# Fitting a nanobody to a DNA methyltransferase

The nanobody in this study covers a largely hydrophobic surface made up of a β-strand, the loop that follows it and the faces of nearby helices. That surface belongs to the target, an adenine-specific, site-specific DNA methyltransferase from Mycoplasmatota.

Target sequence: MINLISIKNPNLILEPSSGTGNFYFELIKKYDKNNVKAIEIDKKIAHKNAIIDSYFNTAFKADVIIGNTPYVSFKDIQNKPQSNLLFHKPNLYMFFFEKAIHDLNENGELIFIVPNSILTNTSNKKINEEIYNNF

Starting nanobody: EVQLVESGGGLVQPGGSLRLSCAASGFTFSRASMAWFRQAPGKEREFVAESNPFGILIYGASVVGRFTMSRDDSKNTVYLQMNSLRAEDTAVYYCAALDLDSSSDEFEYWGQGTLVTVSS

All structures and changes in binding described here are computed, and none has been checked by experiment. Each design is made from, and compared with, the best one so far, called the parent. Numbering runs sequentially along each chain and follows no antibody scheme. Residues belong to the binder unless they are marked as the target's.

## 1. Position 56

Ile56, in CDR2, rests against target Leu110 and Ile131. What is the effect of threonine in place of Ile56?

The substitution is predicted to be harmful, and the starting design remains the parent. No reliable model of the complex emerges. Threonine keeps the branched shape but is smaller and carries a hydroxyl, which probably suits these greasy neighbors poorly.

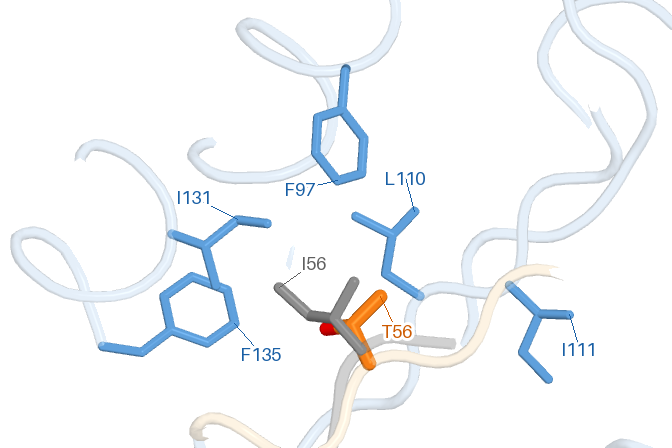
Threonine in place of Ile56, overlaid on the parent's pose near target Leu110 and Ile131, with the old side chain gray, the new one orange and target residues blue. Dashes in these pictures mark polar contacts in a single prediction; some don't hold up in repeat predictions, and the text doesn't count them.

## 2. Positions 56 and 101

Ile56 lies on target Leu110 and Ile131, while Asp101 in CDR3 has no consistent partner. What follows from phenylalanine in place of Ile56 and leucine in place of Asp101?

Predicted affinity increases, and this design becomes the parent. Phe56 reaches target Phe97, Ile101, Leu104, Leu110 and Phe135, and Leu101 meets target Tyr132, although the Ser102 backbone loses its hydrogen bond to target Lys125. Both substitutions plausibly bury more nonpolar surface, so neither can take the credit alone.

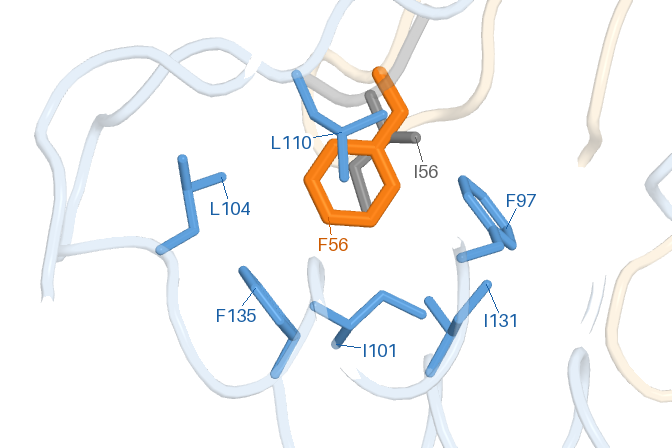
Phenylalanine in place of Ile56, among target Phe97, Ile101, Leu104, Leu110, Ile131 and Phe135.

## 3. Positions 101 and 107

In CDR3, Leu101 leans on target Tyr132 and Phe107 grazes target Thr120. How does the design fare with aspartate in place of Leu101 and valine in place of Phe107?

The pair is predicted to diminish binding greatly and is dropped. The binder can no longer be placed with confidence. Trading leucine's contact with an aromatic ring for a charge may be costly, but the smaller side chain at 107 could also matter.

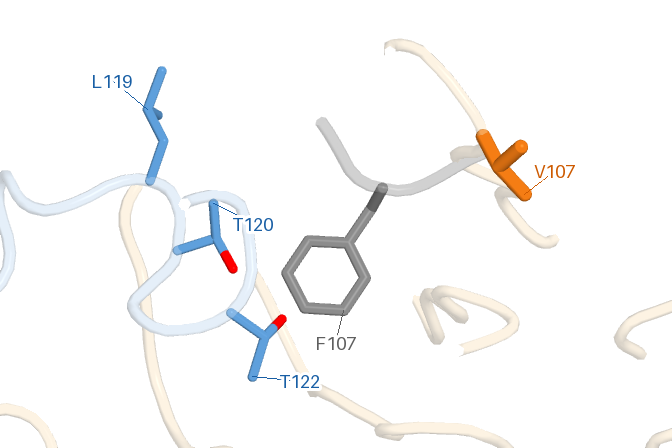
Valine in place of Phe107, overlaid on the parent's pose beside target Leu119, Thr120 and Thr122.

## 4. Positions 31 and 105

Arg31 in CDR1 lies against target Tyr132, and Asp105 in CDR3 brushes target Thr120, Ser123 and Lys125. What do methionine in place of Arg31 and threonine in place of Asp105 do?

Predicted affinity decreases sharply, so the parent stays. There is no trustworthy pose to inspect. Both substitutions remove a charge, and a lost attraction between Asp105 and target Lys125 is one possible cause.

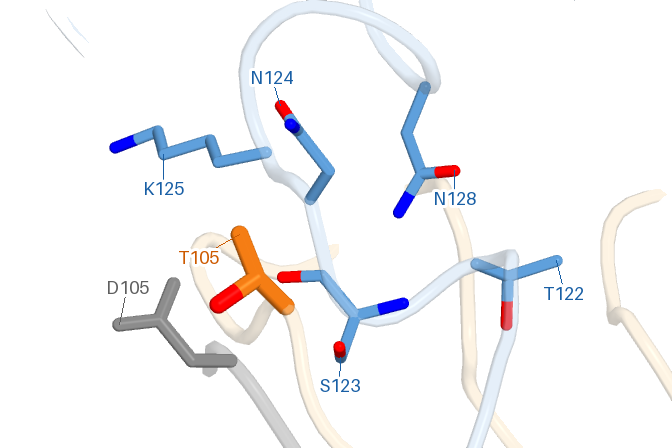
Threonine in place of Asp105, overlaid on the parent's pose near target Ser123, Asn124 and Lys125.

## 5. Positions 56 and 59

Phe56 sits in the hydrophobic cluster around target Leu110. Tyr59, also in CDR2, touches target Leu4 and Ile111 and pairs its backbone with target Phe112 and Val114. What comes of leucine in place of Phe56 and tryptophan in place of Tyr59?

The combination is predicted to be harmful and is set aside. Its binding geometry is uncertain. Leucine may fill the cluster less fully, or tryptophan may crowd the paired strands.

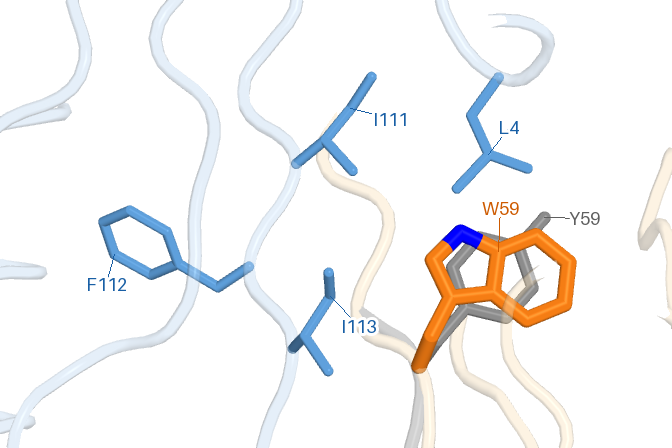
Tryptophan in place of Tyr59, with target Leu4, Ile111, Phe112 and Ile113.

## 6. Position 99

Asp99, in CDR3, makes no lasting contact with the target. What happens with arginine in place of Asp99?

The substitution is predicted to be harmless but brings no gain, and the parent keeps aspartate. Arginine finds no steady partner either, which likely explains why even a reversed charge matters so little.

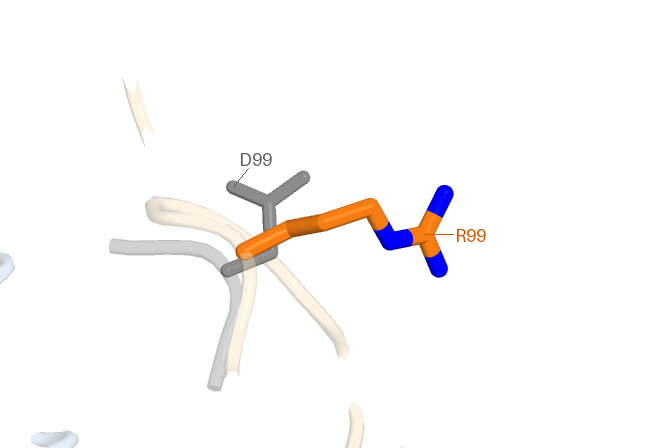
Arginine in place of Asp99, with no target residue near enough to draw.

## 7. Position 58

Ile58, in CDR2, presses against target Phe97 and Val114. How does threonine in place of Ile58 affect the complex?

It is predicted to be very harmful, and isoleucine stays. The model settles on no dependable arrangement. Position 58 lies between residues whose backbones pair with the target strand, so a smaller, polar side chain probably weakens packing at the center of the interface.

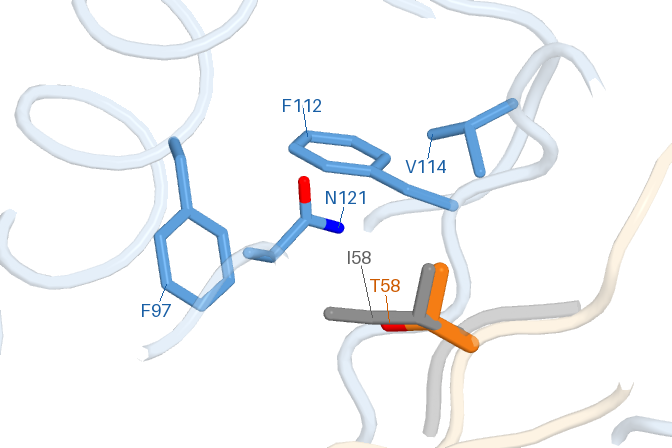
Threonine in place of Ile58, overlaid on the parent's pose near target Phe97, Phe112 and Val114.

## 8. Position 58

Given the same contacts with target Phe97 and Val114, what is the result of leucine in place of Ile58?

Predicted affinity is essentially unchanged, and the parent is retained. Leu58 settles against target Phe112 instead, while Phe56 loses touch with target Phe97. The site appears to accept a different shape when size and hydrophobicity are preserved.

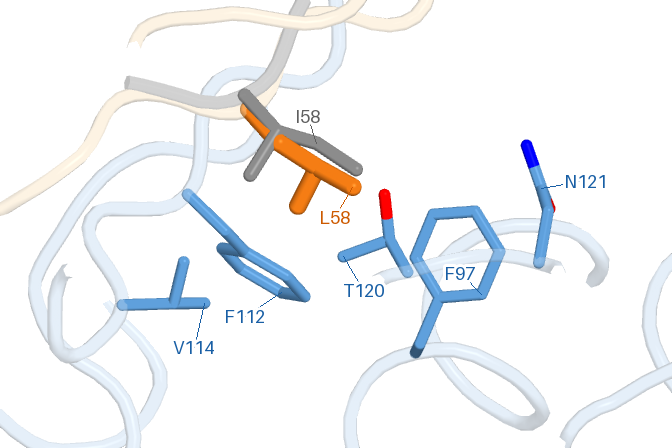
Leucine in place of Ile58, beside target Phe97, Phe112 and Val114.

## 9. Position 31

The side chain of Arg31 rests on target Tyr132, in a helix. What does lysine in place of Arg31 do?

It is predicted to boost binding and is carried forward. Lys31 keeps the positive charge but only skims target Tyr132, so the contacts do not explain the gain.

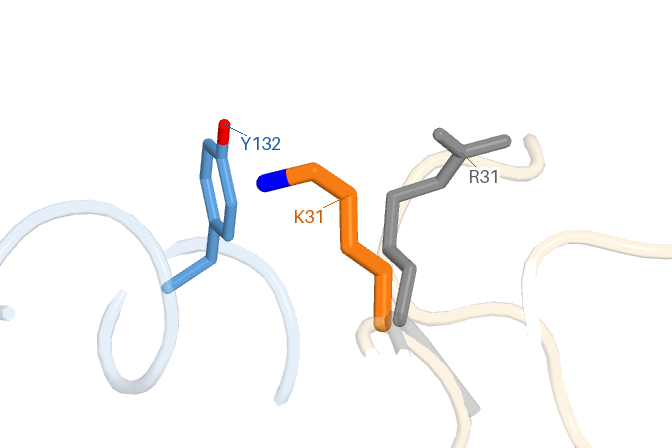
Lysine in place of Arg31, next to target Tyr132.

## 10. Position 55

Gly55, in CDR2, makes only glancing contact with target Leu110. What changes with serine in place of Gly55?

Predicted affinity increases, giving a new parent. Ser55 lies against target Glu109 and forms a backbone-to-backbone hydrogen bond with target Leu110. Elsewhere, Lys31 closes on target Tyr132 and Tyr59 loses its packing with target Ile111. The gain may come from firmer pairing at this end of the target strand.

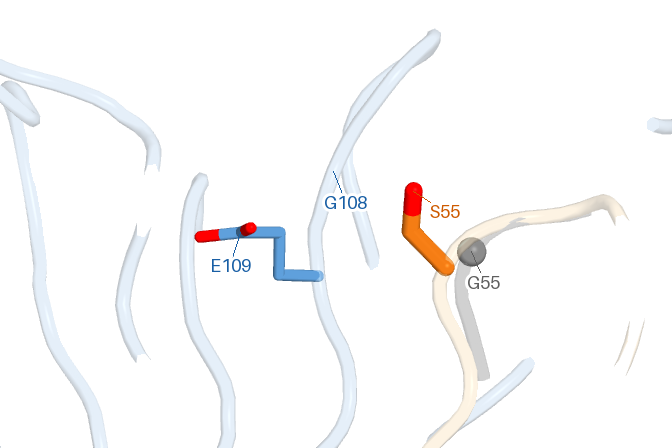
Serine in place of Gly55, near target Gly108 and Glu109.

## 11. Position 58

In the current parent, Ile58 contacts target Val114 and Thr122. How does the design respond to arginine in place of Ile58?

Predicted affinity decreases steeply, and the substitution is discarded. No credible pose results. A long, charged side chain is probably hard to bury where the nonpolar isoleucine and leucine both fit.

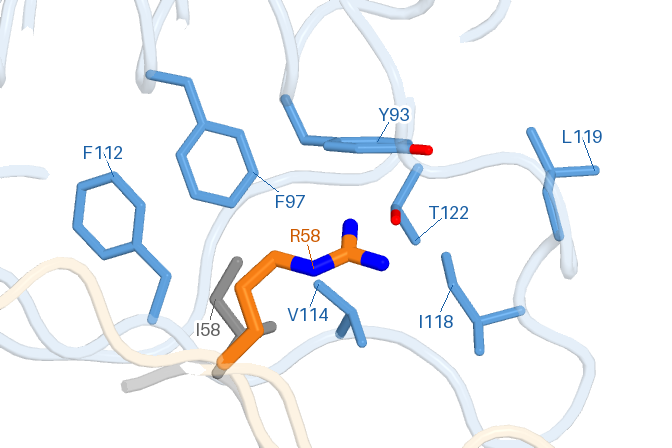
Arginine in place of Ile58, among target Tyr93, Phe97, Phe112, Val114 and Thr122.

## 12. Positions 54 and 107

Phe54 in CDR2 rests on target Ile131 and Phe135, and Phe107 now just reaches target Ser123. What is the effect of tyrosine in place of Phe54 and leucine in place of Phe107?

Together they are predicted to diminish binding, and neither is kept. Tyr54 holds the same partners, Leu107 grazes target Leu119, and Asp105 loses a hydrogen bond to the backbone of target Lys125. The cost could lie in a shifted CDR3 or in the added hydroxyl beside nonpolar residues.

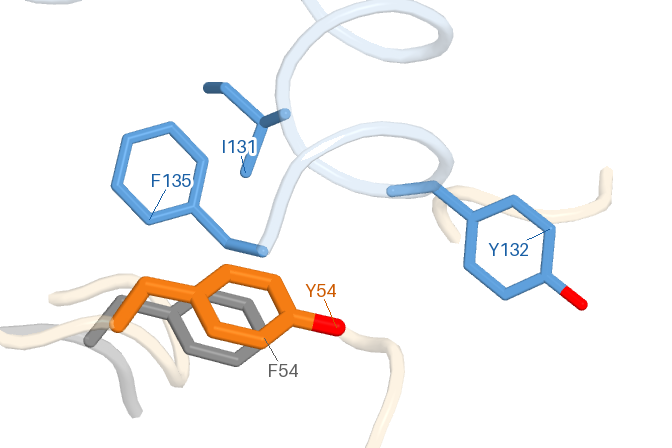
Tyrosine in place of Phe54, with target Ile131, Tyr132 and Phe135.

## 13. Positions 57 and 101

Leu57 in CDR2 pairs its backbone with target Leu110 and Phe112 and touches target Ile111, while Leu101 contacts target Tyr132. What follows from tryptophan in place of Leu57 and asparagine in place of Leu101?

This pair is predicted to be harmful, so the parent stands. Trp57 preserves the old contacts, but Asn101 has no stable partner. Ile58 also parts from target Thr122, and Asp105 loses its hydrogen bond to the backbone of target Lys125. As in design 3, removing Leu101 is a plausible cause, though neither design isolates it.

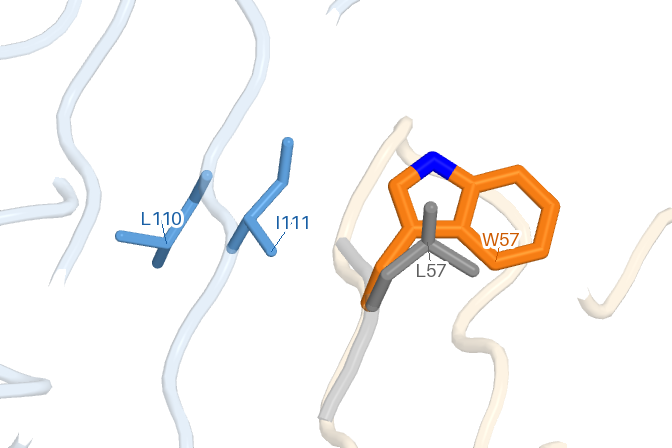
Tryptophan in place of Leu57, beside target Leu110 and Ile111.

## 14. Positions 54 and 57

Phe54 covers target Ile131 and Phe135, and Leu57 runs along the target strand, touching its Ile111. What happens with glycine in place of Phe54 and phenylalanine in place of Leu57?

The combination is predicted to be helpful, and both substitutions enter the parent. Gly54 has no steady contact, Phe57 keeps only the backbone bonds, and Ile58 leaves target Thr122. The gains lie elsewhere: Lys31 hydrogen-bonds to the backbone of target Tyr132, framework Glu46 hydrogen-bonds to target Asn116, and Asn52 in CDR2 meets target Ile131. Removing the ring at 54 may let neighboring residues settle closer, although Phe57 could contribute.

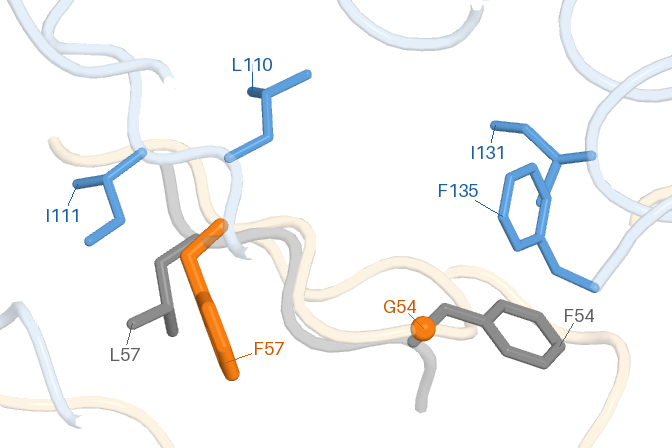
Phenylalanine in place of Leu57 and glycine in place of Phe54, with target Leu110, Ile111, Ile131 and Phe135.

## 15. Position 98

Leu98, in CDR3, lightly touches target Asn121, Ser123 and Asn128. What does isoleucine in place of Leu98 bring?

Predicted binding stays about level, and the parent keeps leucine. Ile98 brushes only target Ser123. With so little contact in this parent, the branching of the side chain seems unimportant.

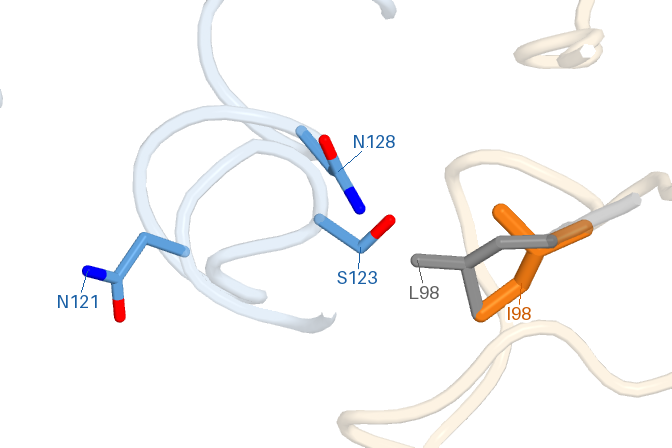
Isoleucine in place of Leu98, near target Asn121, Ser123 and Asn128.

## 16. Position 57

Phe57 holds target Leu110 and Phe112 through backbone hydrogen bonds. How does glutamine in place of Phe57 fare?

It is predicted to boost binding, and this design becomes the parent. The backbone bonds persist, Ile58 regains target Thr122, and Glu50 in CDR2 both packs against that threonine and hydrogen-bonds to its backbone. The ring had no packing partner on the target, so a polar side chain that is comfortable in a strand may serve better.

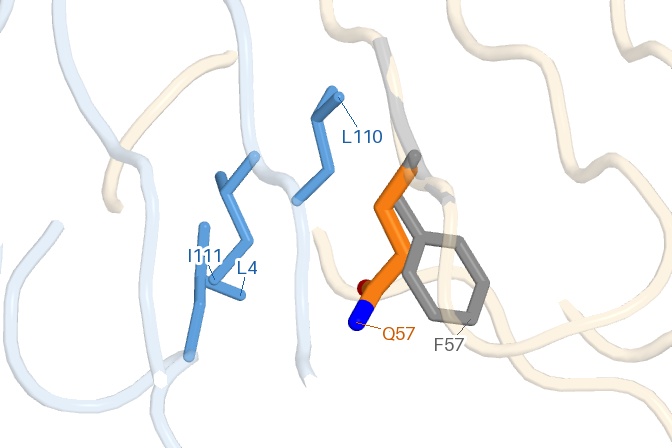
Glutamine in place of Phe57, with target Leu4, Leu110 and Ile111.

## 17. Positions 54 and 98

Gly54 now skims target Phe135, and Leu98 rests against target Asn121. What comes of leucine in place of Gly54 and isoleucine in place of Leu98?

Predicted affinity decreases greatly, and the parent is kept. Leu54 gains packing with target Ile131 and Phe135, but Pro53 and Leu100 both lose theirs with target Ile131. Ile98 only grazes target Asn128, and Glu50 loses a hydrogen bond to target Asn121. Bulk at 54 may displace better contacts. Isoleucine at 98 looks harmless in design 15, but Leu98 is more engaged in this parent, so either substitution could be responsible.

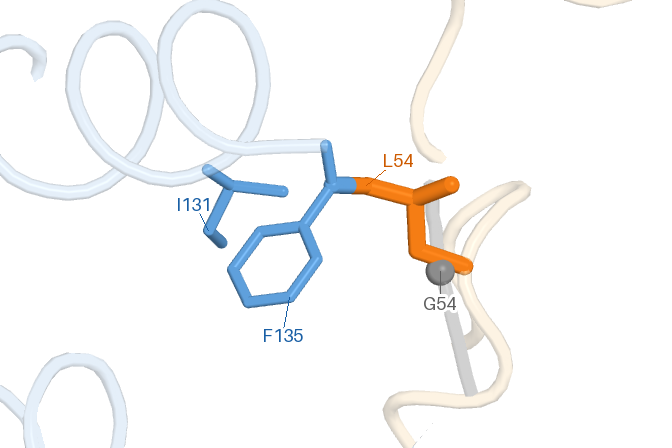
Leucine in place of Gly54, beside target Ile131 and Phe135.

## What the target wants from a binder

The best design overall is design 16, which has a confidently modelled interface and is predicted to bind far better than the start. Its substitutions give it Lys31, Gly54, Ser55, Phe56, Gln57 and Leu101.

Final sequence: EVQLVESGGGLVQPGGSLRLSCAASGFTFSKASMAWFRQAPGKEREFVAESNPGSFQIYGASVVGRFTMSRDDSKNTVYLQMNSLRAEDTAVYYCAALDLLSSSDEFEYWGQGTLVTVSS

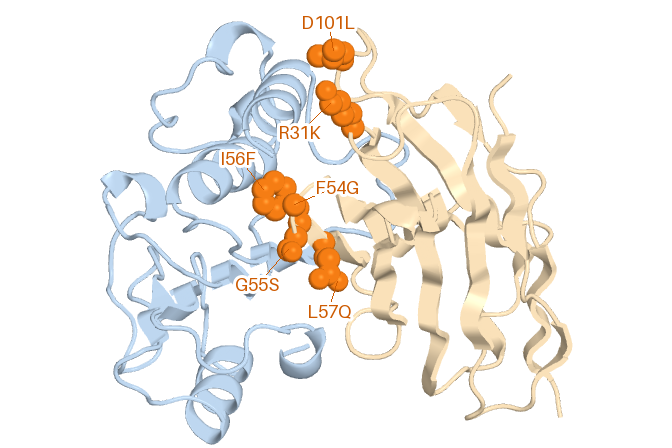
The whole final complex, with the target pale blue, the binder pale orange and the side chains that differ from the start as orange spheres.

The predictions favor a binder that pairs with the target's strand. The backbones of Ser55, Gln57, Tyr59 and Ala61 bond along target Leu110, Phe112 and Val114. Serine is preferred to glycine at 55, and glutamine to phenylalanine at 57, where the backbone makes the contact.

Between these residues, the predictions favor hydrophobic side chains. Position 58 is best served by isoleucine or leucine. The preferred designs also combine an aromatic ring at 56, reaching from target Phe97 to Phe135, with leucine at 101 against target Tyr132. Near that same tyrosine, lysine does better than arginine at 31. A very small residue appears to suit 54, perhaps by leaving target Ile131 accessible to Asn52, Pro53 and Leu100, though this position is never varied alone.

In the final model, framework residues Glu46, Phe47 and Ser62 hold the target loop at its Asn116, while Glu50 bonds to target Asn121 and Thr122. Their preferences are untested.

The predictions argue most clearly against threonine at 56 and against threonine or arginine at 58. With less certainty, because the evidence comes from paired substitutions, they also discourage bulk at 54, polar residues at 101, and replacing Tyr59, Asp105 or Phe107.